# Reshaping a minibinder against a Barstar family protein

The target is a Barstar family protein from a Rhodocyclaceae bacterium.

Target sequence: MISSSQTPPQDFLAGPNGLMPLPPTDYAALPLYPDEDNTHCIEIALGIAAKKAGILAAFARAFDMPRWFGHNWDALYDCLTDLDWLPAGDFVVLLSGSIANAQDRATLVSLLEEVCDAWQARGVAFHLFIDPALIEGA

Starting minibinder: SKERKIKEKVNKKYEKKVKNPPPYDPKIEERFDKSASALIELVGKGLSDIALNAQAEQMIKLRAPHLSKKEAKELAKEILELVKEELQ

Predicted complex (target, then binder):
Amino acid sequence: MISSSQTPPQDFLAGPNGLMPLPPTDYAALPLYPDEDNTHCIEIALGIAAKKAGILAAFARAFDMPRWFGHNWDALYDCLTDLDWLPAGDFVVLLSGSIANAQDRATLVSLLEEVCDAWQARGVAFHLFIDPALIEGA
Amino acid sequence: SKERKIKEKVNKKYEKKVKNPPPYDPKIEERFDKSASALIELVGKGLSDIALNAQAEQMIKLRAPHLSKKEAKELAKEILELVKEELQ
Repeated sequence: MISSSQTPPQDFLAGPNGLMPLPPTDYAALPLYPDEDNTHCIEIALGIAAKKAGILAAFARAFDMPRWFGHNWDALYDCLTDLDWLPAGDFVVLLSGSIANAQDRATLVSLLEEVCDAWQARGVAFHLFIDPALIEGA
Repeated sequence: SKERKIKEKVNKKYEKKVKNPPPYDPKIEERFDKSASALIELVGKGLSDIALNAQAEQMIKLRAPHLSKKEAKELAKEILELVKEELQ
């Protein structure tokens, strides 16, 4: 039978914006049931040992970024804090994989923390679930 | 309800363990209550311990930002174990 409840728990996303560790093996257990298309569920799989160009491309594809996206960290930040080409709504982002260069990983994590803060200040839910390998360097 | 009883126990554990809590703020208390509901559901869904501990720690830091990282992690582990036992 259909496993989902008609009224999925909304409290799962009640917390503040931020980076939450979530291994990809947990994705199937998340109660991410769309409720009248108010929430964008975006999955980004970087693969193993992703390099800067691959990271930027994965984000560009996942967020359907416009063709003028500049493919650099500053452009990524600007686009992730804009997103006006997408329908209005909240965001749930599932980020998995590993990054080859430790400096690129630290830059991405810091950038994503700033993105979450920017949306928090504007009252938009931006919940980023991040592979633990990306935040602990393990 | 079972959820309400678990949340009462979570709240009692928090109150016993957290010294010098911040002044009462109804907005923070409501967010803590909602985060506890989310934790209970995620435990029931069988998420991994790394995700559950992170959720519990965030819940603690929300209400008790004065706790050190070590203190918040320890209390989060205790609360998570309490929730797991109550849901068995």

Every structure and outcome here comes from computation, not from measurement.

## Round 1: Arg31Leu, Glu41Tyr, Leu42Lys, Gln58Val

In the starting binder, our first parent, Leu42 on helix 2 rests against target Phe12, and Gln58 on helix 3 against target Met20. Binder Arg31 grazes target Pro16, while binder Glu41 skims target Pro9 and Pro31.

The predicted change in binding is a decrease, so the parent stays. No reliable pose emerges. Putting a charged lysine against Phe12 may be costly, but any of the four mutations could contribute.

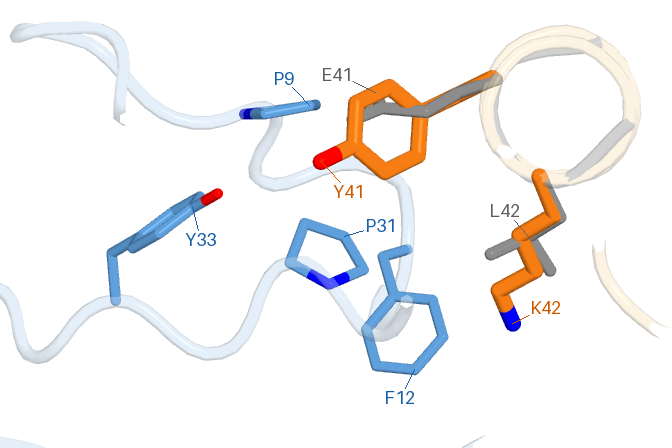
Leu42Lys and Glu41Tyr, overlaid on the parent's pose near target Pro9, Phe12 and Pro31, with old side chains gray, new ones orange and target residues blue. Dashes in these pictures mark polar contacts in a single prediction; only those that persist from model to model count as bonds in the text.

## Round 2: Arg31Gln, Ala38Arg, Glu41Gln, Leu47Glu

Alongside the lightly engaged Arg31 and Glu41, this round changes binder Ala38, which sits against target Asp11 and Phe12, and the loop residue Leu47, which meets target Asp26 and Ala29.

Should these mutations be adopted, the target is expected to be held more weakly, so they are dropped. The pose is uncertain, though a glutamate beside Asp26 could be repelled.

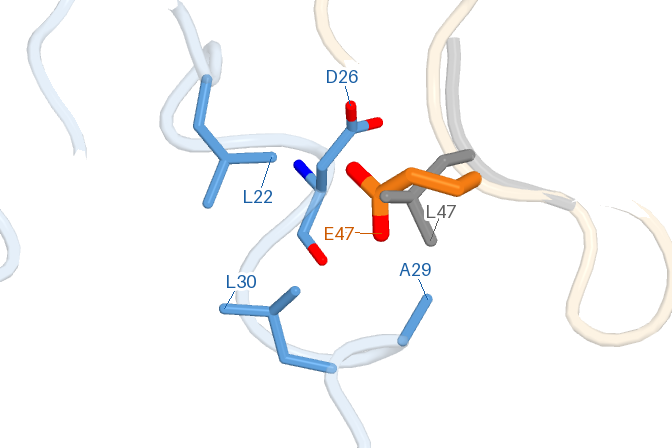
Leu47Glu, overlaid on the parent's pose near target Leu22, Asp26 and Ala29.

## Round 3: Ile50Leu, Gln55Tyr, Gln58Asn

All three mutations lie on helix 3. Binder Ile50 touches target Pro23 and Pro132, and both glutamines lean on target Met20.

Predicted binding improves, and this becomes the parent. Leu50 meets target Pro21, Pro132 and Ile135, and Tyr55 lies against target Phe12 and Pro16. Asn58 contacts target Pro16 and Gly18 and hydrogen-bonds to the Leu19 backbone. Together, these gains seem to outweigh the lost hydrogen bonds between binder Ser48 and target Asp26.

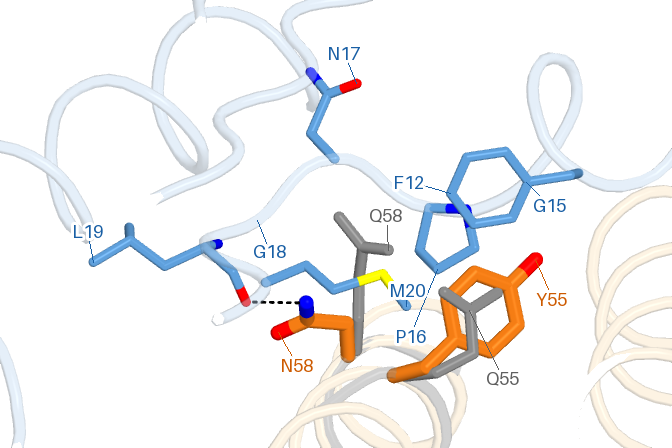
Gln58Asn and Gln55Tyr near target Phe12, Pro16, Leu19 and Met20, with the old binder overlaid on the new pose.

## Round 4: Lys34Asn, Ala38Val, Leu62Lys

On helix 2, binder Lys34 touches target Asp11, and Ala38 touches both that residue and target Phe12. On helix 3, Leu62 rests on target Pro16 and Gln120.

The computed effect on binding is a large decrease, and the parent stands. Without a dependable pose we can only guess: branched valine may crowd Phe12, or lysine may cover Pro16 less well than leucine.

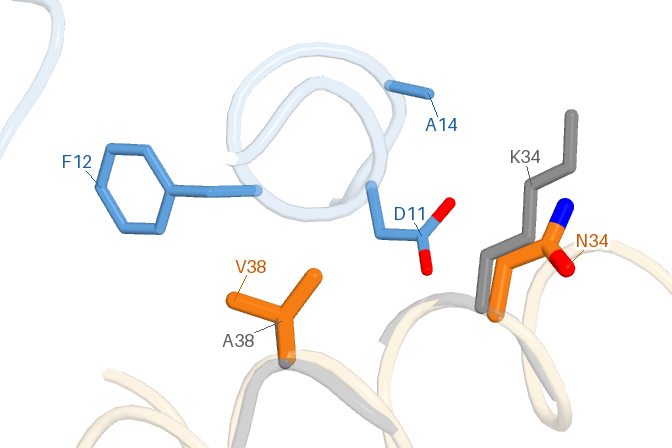
Ala38Val and Lys34Asn, overlaid on the parent's pose near target Asp11, Phe12 and Ala14.

## Round 5: Ala54Tyr

Binder Ala54, on helix 3, offers only a methyl group to target Pro21.

With tyrosine adopted, the target is predicted to be held more tightly, and the mutation is kept. Tyr54 retains that contact and reaches target Leu19 and Ile135, probably covering a hydrophobic patch too broad for alanine. Helix 2 contacts shift too, with binder Glu41 and Leu42 settling against target Pro9.

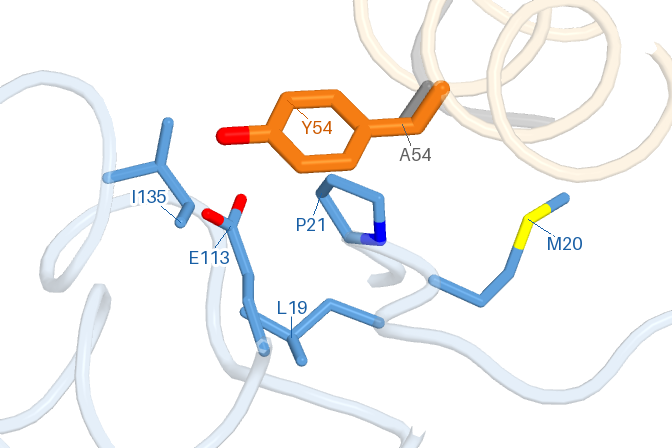
Ala54Tyr beside target Leu19, Pro21 and Ile135.

## Round 6: Leu42Ala, Leu50Phe, Lys61Arg

Binder Leu42 touches target Pro9 and Phe12, while Leu50 nestles among target Pro21, Pro132, Ile135 and Glu136. Farther along helix 3, Lys61 forms a salt bridge with target Asp117.

Modelled binding deteriorates versus the parent, which stays. Ala42 and Arg61 keep their partners, but Phe50 loses Pro132. A rigid ring may fit there less well than leucine, though the contacts cannot single out a cause.

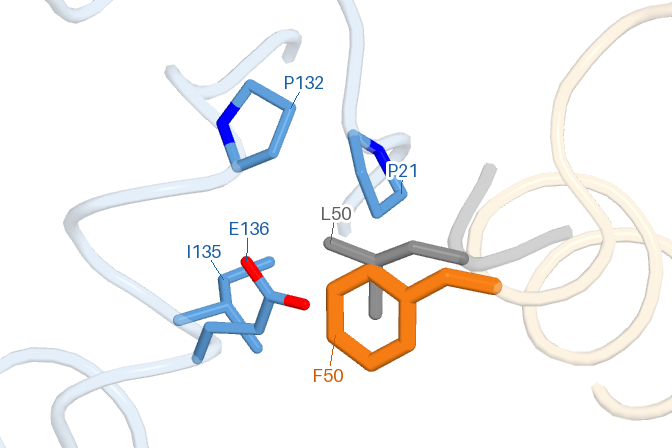
Leu50Phe among target Pro21, Pro132, Ile135 and Glu136.

## Round 7: Arg31Tyr, Leu42Arg, Ala51Phe, Leu62Glu

Binder Arg31 hydrogen-bonds to the target backbone at Ala14 and Gly15. Ala51, on helix 3, brushes target Met20, Pro21 and Leu22, and the two leucines cover largely nonpolar surface.

The predicted change is a steep drop in binding, with no trustworthy pose, and the set is discarded. Swapping both leucines for charged residues plausibly sacrifices hydrophobic packing, and phenylalanine may not fit in alanine's space.

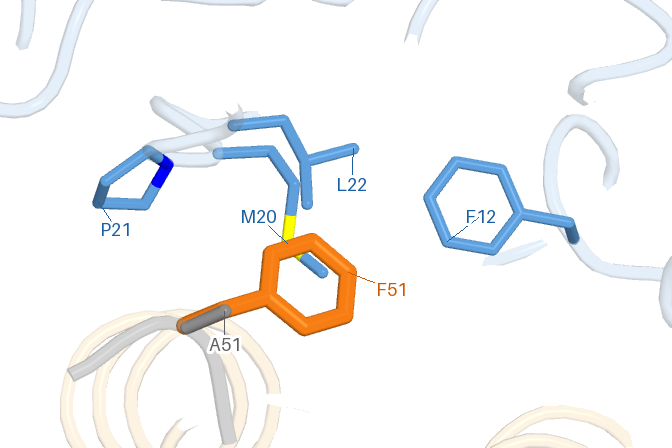
Ala51Phe, overlaid on the parent's pose near target Met20, Pro21 and Leu22.

## Round 8: Arg31His, Glu41Leu, Leu62Ile

Here binder Arg31, with its bonds to the target backbone, changes along with Glu41, on target Pro9, and Leu62, on target Pro16 and Gln120.

Were this trio adopted, the expected hold on the target would be far weaker, so the parent remains. The placement is unresolved. Histidine may lack arginine's reach, and isoleucine branches closer to the backbone than leucine, which could disturb packing.

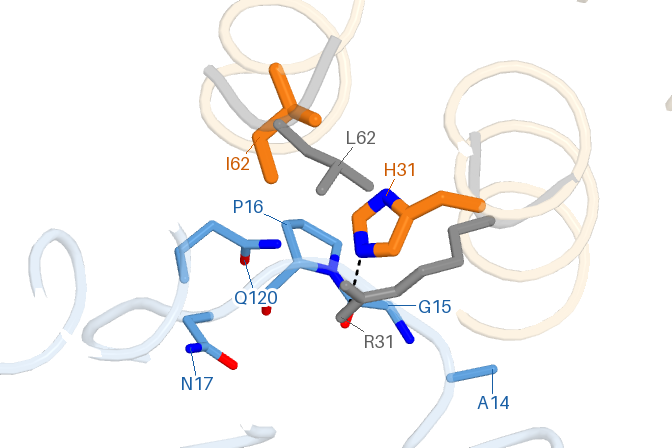
Arg31His and Leu62Ile near target Ala14, Gly15, Pro16 and Gln120.

## Round 9: Tyr54Phe

Binder Tyr54 spans target Leu19, Pro21 and Ile135. This mutation removes only its hydroxyl.

Predicted binding declines relative to the parent, so tyrosine stays. Phe54 keeps Pro21 and Ile135 but loses Leu19, suggesting that the hydroxyl adds useful reach or helps orient the ring.

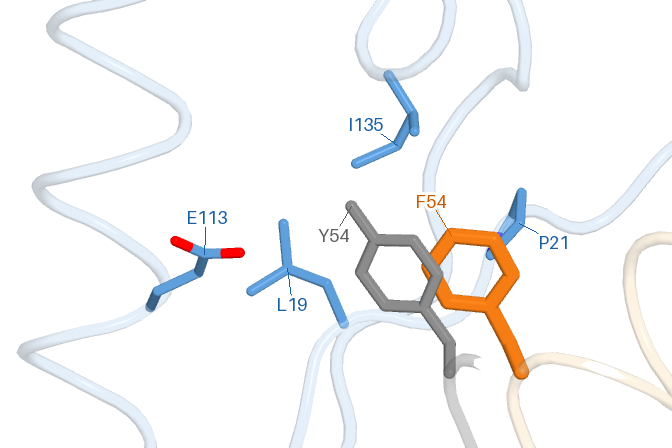
Tyr54Phe beside target Leu19, Pro21, Glu113 and Ile135.

## Round 10: Lys34Arg

Binder Lys34 lies against target Asp11, and arginine preserves its positive charge.

The computed result is a decrease in binding, and lysine is retained. Arg34 gains a salt bridge with Asp11, but binder Leu42 leaves target Pro9, and binder Lys45 loses its hydrogen bond to the target's Thr7 backbone. The local gain may not repay those losses.

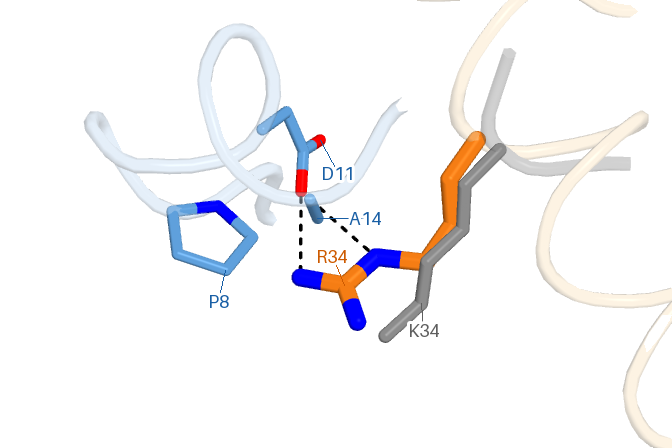
Lys34Arg near target Pro8, Asp11 and Ala14.

## Round 11: Tyr55Arg

Binder Tyr55 sits among target Phe12, Pro16 and Met20.

Should arginine take its place, the target is predicted to be held much more weakly, so tyrosine stays. No convincing pose is found, but the likely problem is trading an aromatic ring for a charge that is costly to bury among nonpolar neighbors.

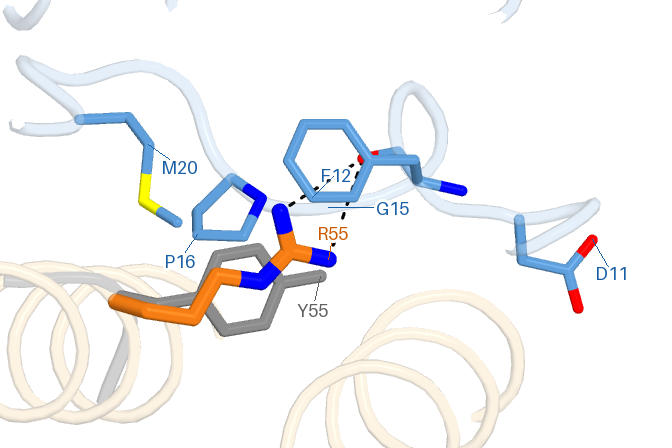
Tyr55Arg near target Phe12, Pro16 and Met20.

## Round 12: Arg31Ile, Lys45Val, Leu50Tyr

Binder Arg31 and Lys45, both on helix 2, donate hydrogen bonds to the target backbone. Leu50 occupies the patch around target Pro21 and Ile135.

Modelled binding deteriorates sharply, and the parent is kept. The new contacts are uncertain, but isoleucine and valine side chains cannot donate hydrogen bonds, and tyrosine may be too bulky at position 50.

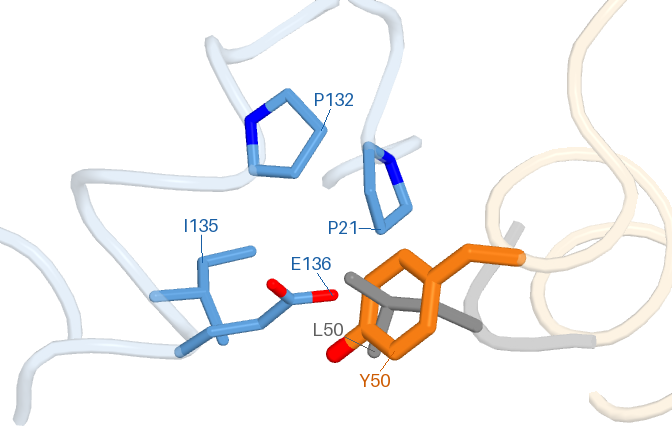
Leu50Tyr near target Pro21, Pro132, Ile135 and Glu136.

## Round 13: Glu41Phe

Binder Glu41 sets a charged side chain against target Pro9.

The predicted change in binding is a large increase, giving a new parent. Phe41 contacts target Thr7, Pro8, Pro9, Phe12 and Leu30, and binder Lys34 gains a salt bridge with target Asp11. Aromatic faces pack well against proline rings, which probably helps phenylalanine suit this mostly nonpolar surface.

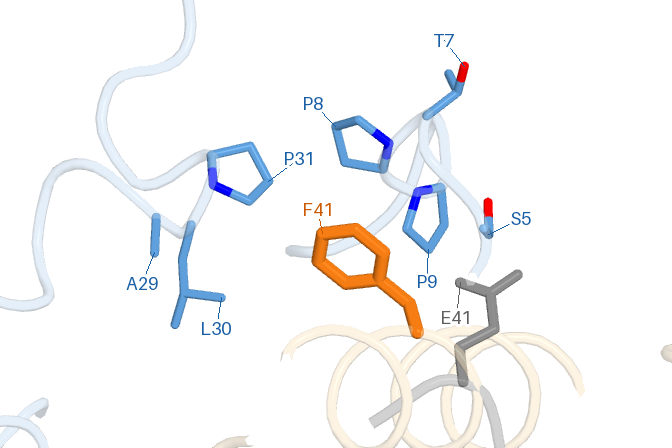
Glu41Phe beside target Thr7, Pro8, Pro9 and Leu30.

## Round 14: Ala51Glu

Binder Ala51 makes only glancing contact with target Met20 and Pro21.

If glutamate is adopted, the expected grip on the target is far weaker, so alanine stays. Glu51 presses against Pro21 but brings its negative charge near target Asp26, making repulsion a likely cause. Binder Leu62 also loses target Gln120.

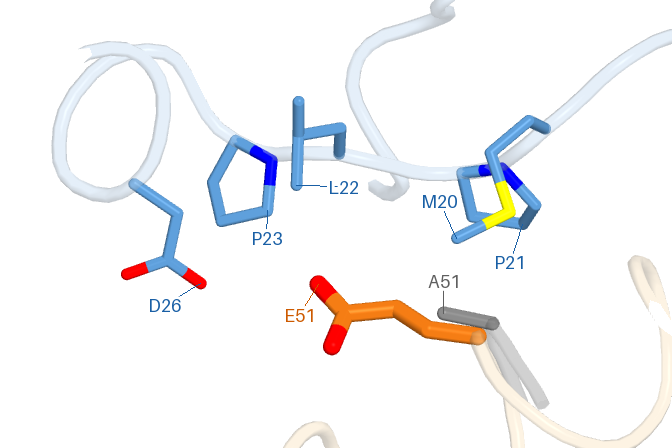
Ala51Glu near target Met20, Pro21 and Asp26.

## Round 15: Phe41Arg, Leu42Tyr, Asn58Arg

Binder Phe41 covers the target's proline-rich stretch, Leu42 touches target Phe12, Met20 and Leu30, and Asn58 bonds to the target's Leu19 backbone.

Computed binding falls far below that of the parent, which carries on. No pose is dependable, though the arginines plausibly disrupt both aromatic packing and a closely fitted hydrogen bond.

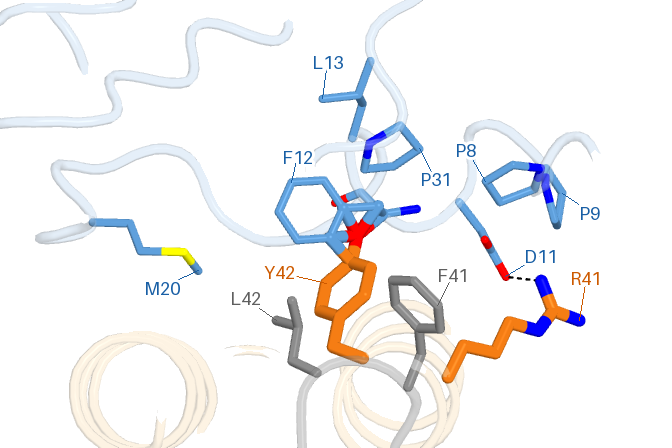
Phe41Arg and Leu42Tyr near target Pro8, Pro9, Phe12 and Met20.

## Round 16: Ser37Ile, Leu50Lys, Asn58Gly, Leu62Ile

Binder Ser37, on helix 2, just reaches target Pro9. Leu50 rests on target Pro21, while binder Asn58 and Leu62 share target Pro16.

The prediction is a large loss of binding, so none is kept. The binder cannot be placed reliably. Glycine removes the side chain that bonds to target Leu19 and may loosen helix 3, while lysine may suit Pro21 poorly.

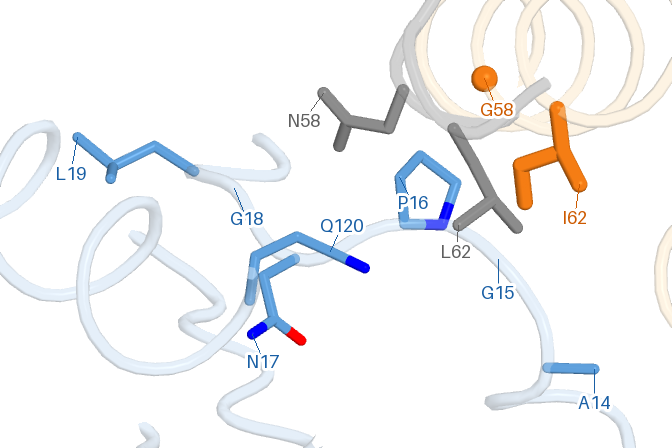
Asn58Gly and Leu62Ile near target Pro16, Gly18, Leu19 and Gln120.

## Round 17: Phe41Lys, Leu50Lys, Lys61Tyr

Binder Phe41 and Leu50 both lie on target prolines, and Lys61 pairs with target Asp117.

Should all three be adopted, the modelled hold on the target becomes far weaker, so the parent stays. There is no clear pose to inspect, but giving up hydrophobic packing and a salt bridge together could explain it.

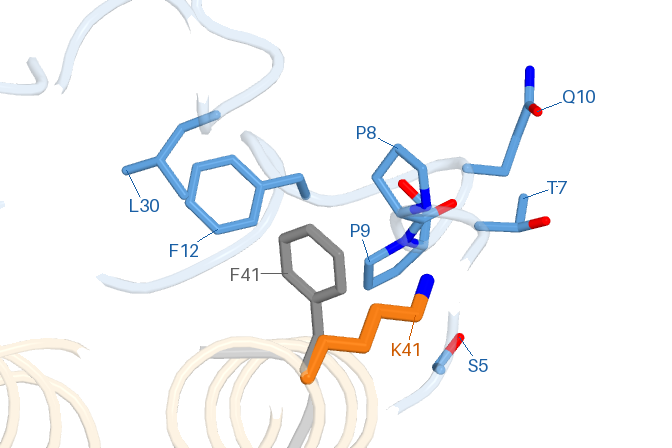
Phe41Lys, overlaid on the parent's pose near target Pro8, Pro9, Phe12 and Leu30.

## Round 18: Ala38Met, Glu57Lys, Ala64Gly, Lys70Glu

Binder Ala38 touches target Phe12. Glu57 on helix 3, Ala64 in a loop and Lys70 on helix 4 have no consistent target partner.

Predicted binding improves over the parent, and all four are kept. Met38 reaches target Pro31 as well as Phe12, and Lys57 forms a salt bridge with target Glu113, although binder Lys34 lets go of target Asp11. Gly64 and Glu70 remain unengaged, so the first two mutations are the likelier contributors, but neither is tested alone.

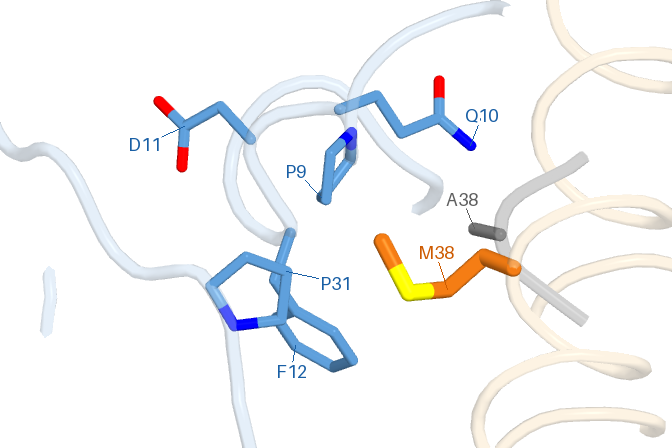
Ala38Met near target Asp11, Phe12 and Pro31.

## What this target wants

The best design comes from round 18 and also carries Ile50Leu, Gln55Tyr, Gln58Asn, Ala54Tyr and Glu41Phe. Its interface is confidently modelled, and its predicted binding is far better than the starting design's.

Final minibinder: SKERKIKEKVNKKYEKKVKNPPPYDPKIEERFDKSASMLIFLVGKGLSDLALNYYAKNMIKLRGPHLSKEEAKELAKEILELVKEELQ

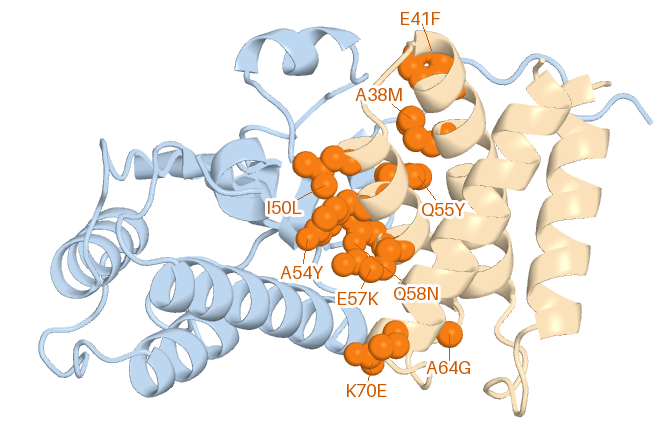
The final complex, with the target pale blue, the binder pale orange and side chains that differ from the start as orange spheres.

The predictions favor aromatic side chains over the target's nonpolar, proline-rich surface. Single mutations support binder Tyr54 against target Leu19, Pro21 and Ile135, and binder Tyr55 against target Phe12, Pro16 and Met20. They also strongly support binder Phe41, although it is not among the main contacts in the final model.

Evidence from grouped mutations is less direct. It favors methionine at binder position 38, leucines at 50 and 62, and hydrogen bonds from binder Arg31 and Asn58 to the target backbone. The target's acidic helix appears to welcome positive charge: binder Lys57, Lys61 and Lys69 pair with target Glu113, Asp117 and Glu114, respectively.

The predictions disfavor charges at binder positions 41, 50 and 55, and an acid at 51, near target Asp26. Even conservative swaps deserve care, since Tyr54Phe and Lys34Arg each weaken predicted binding.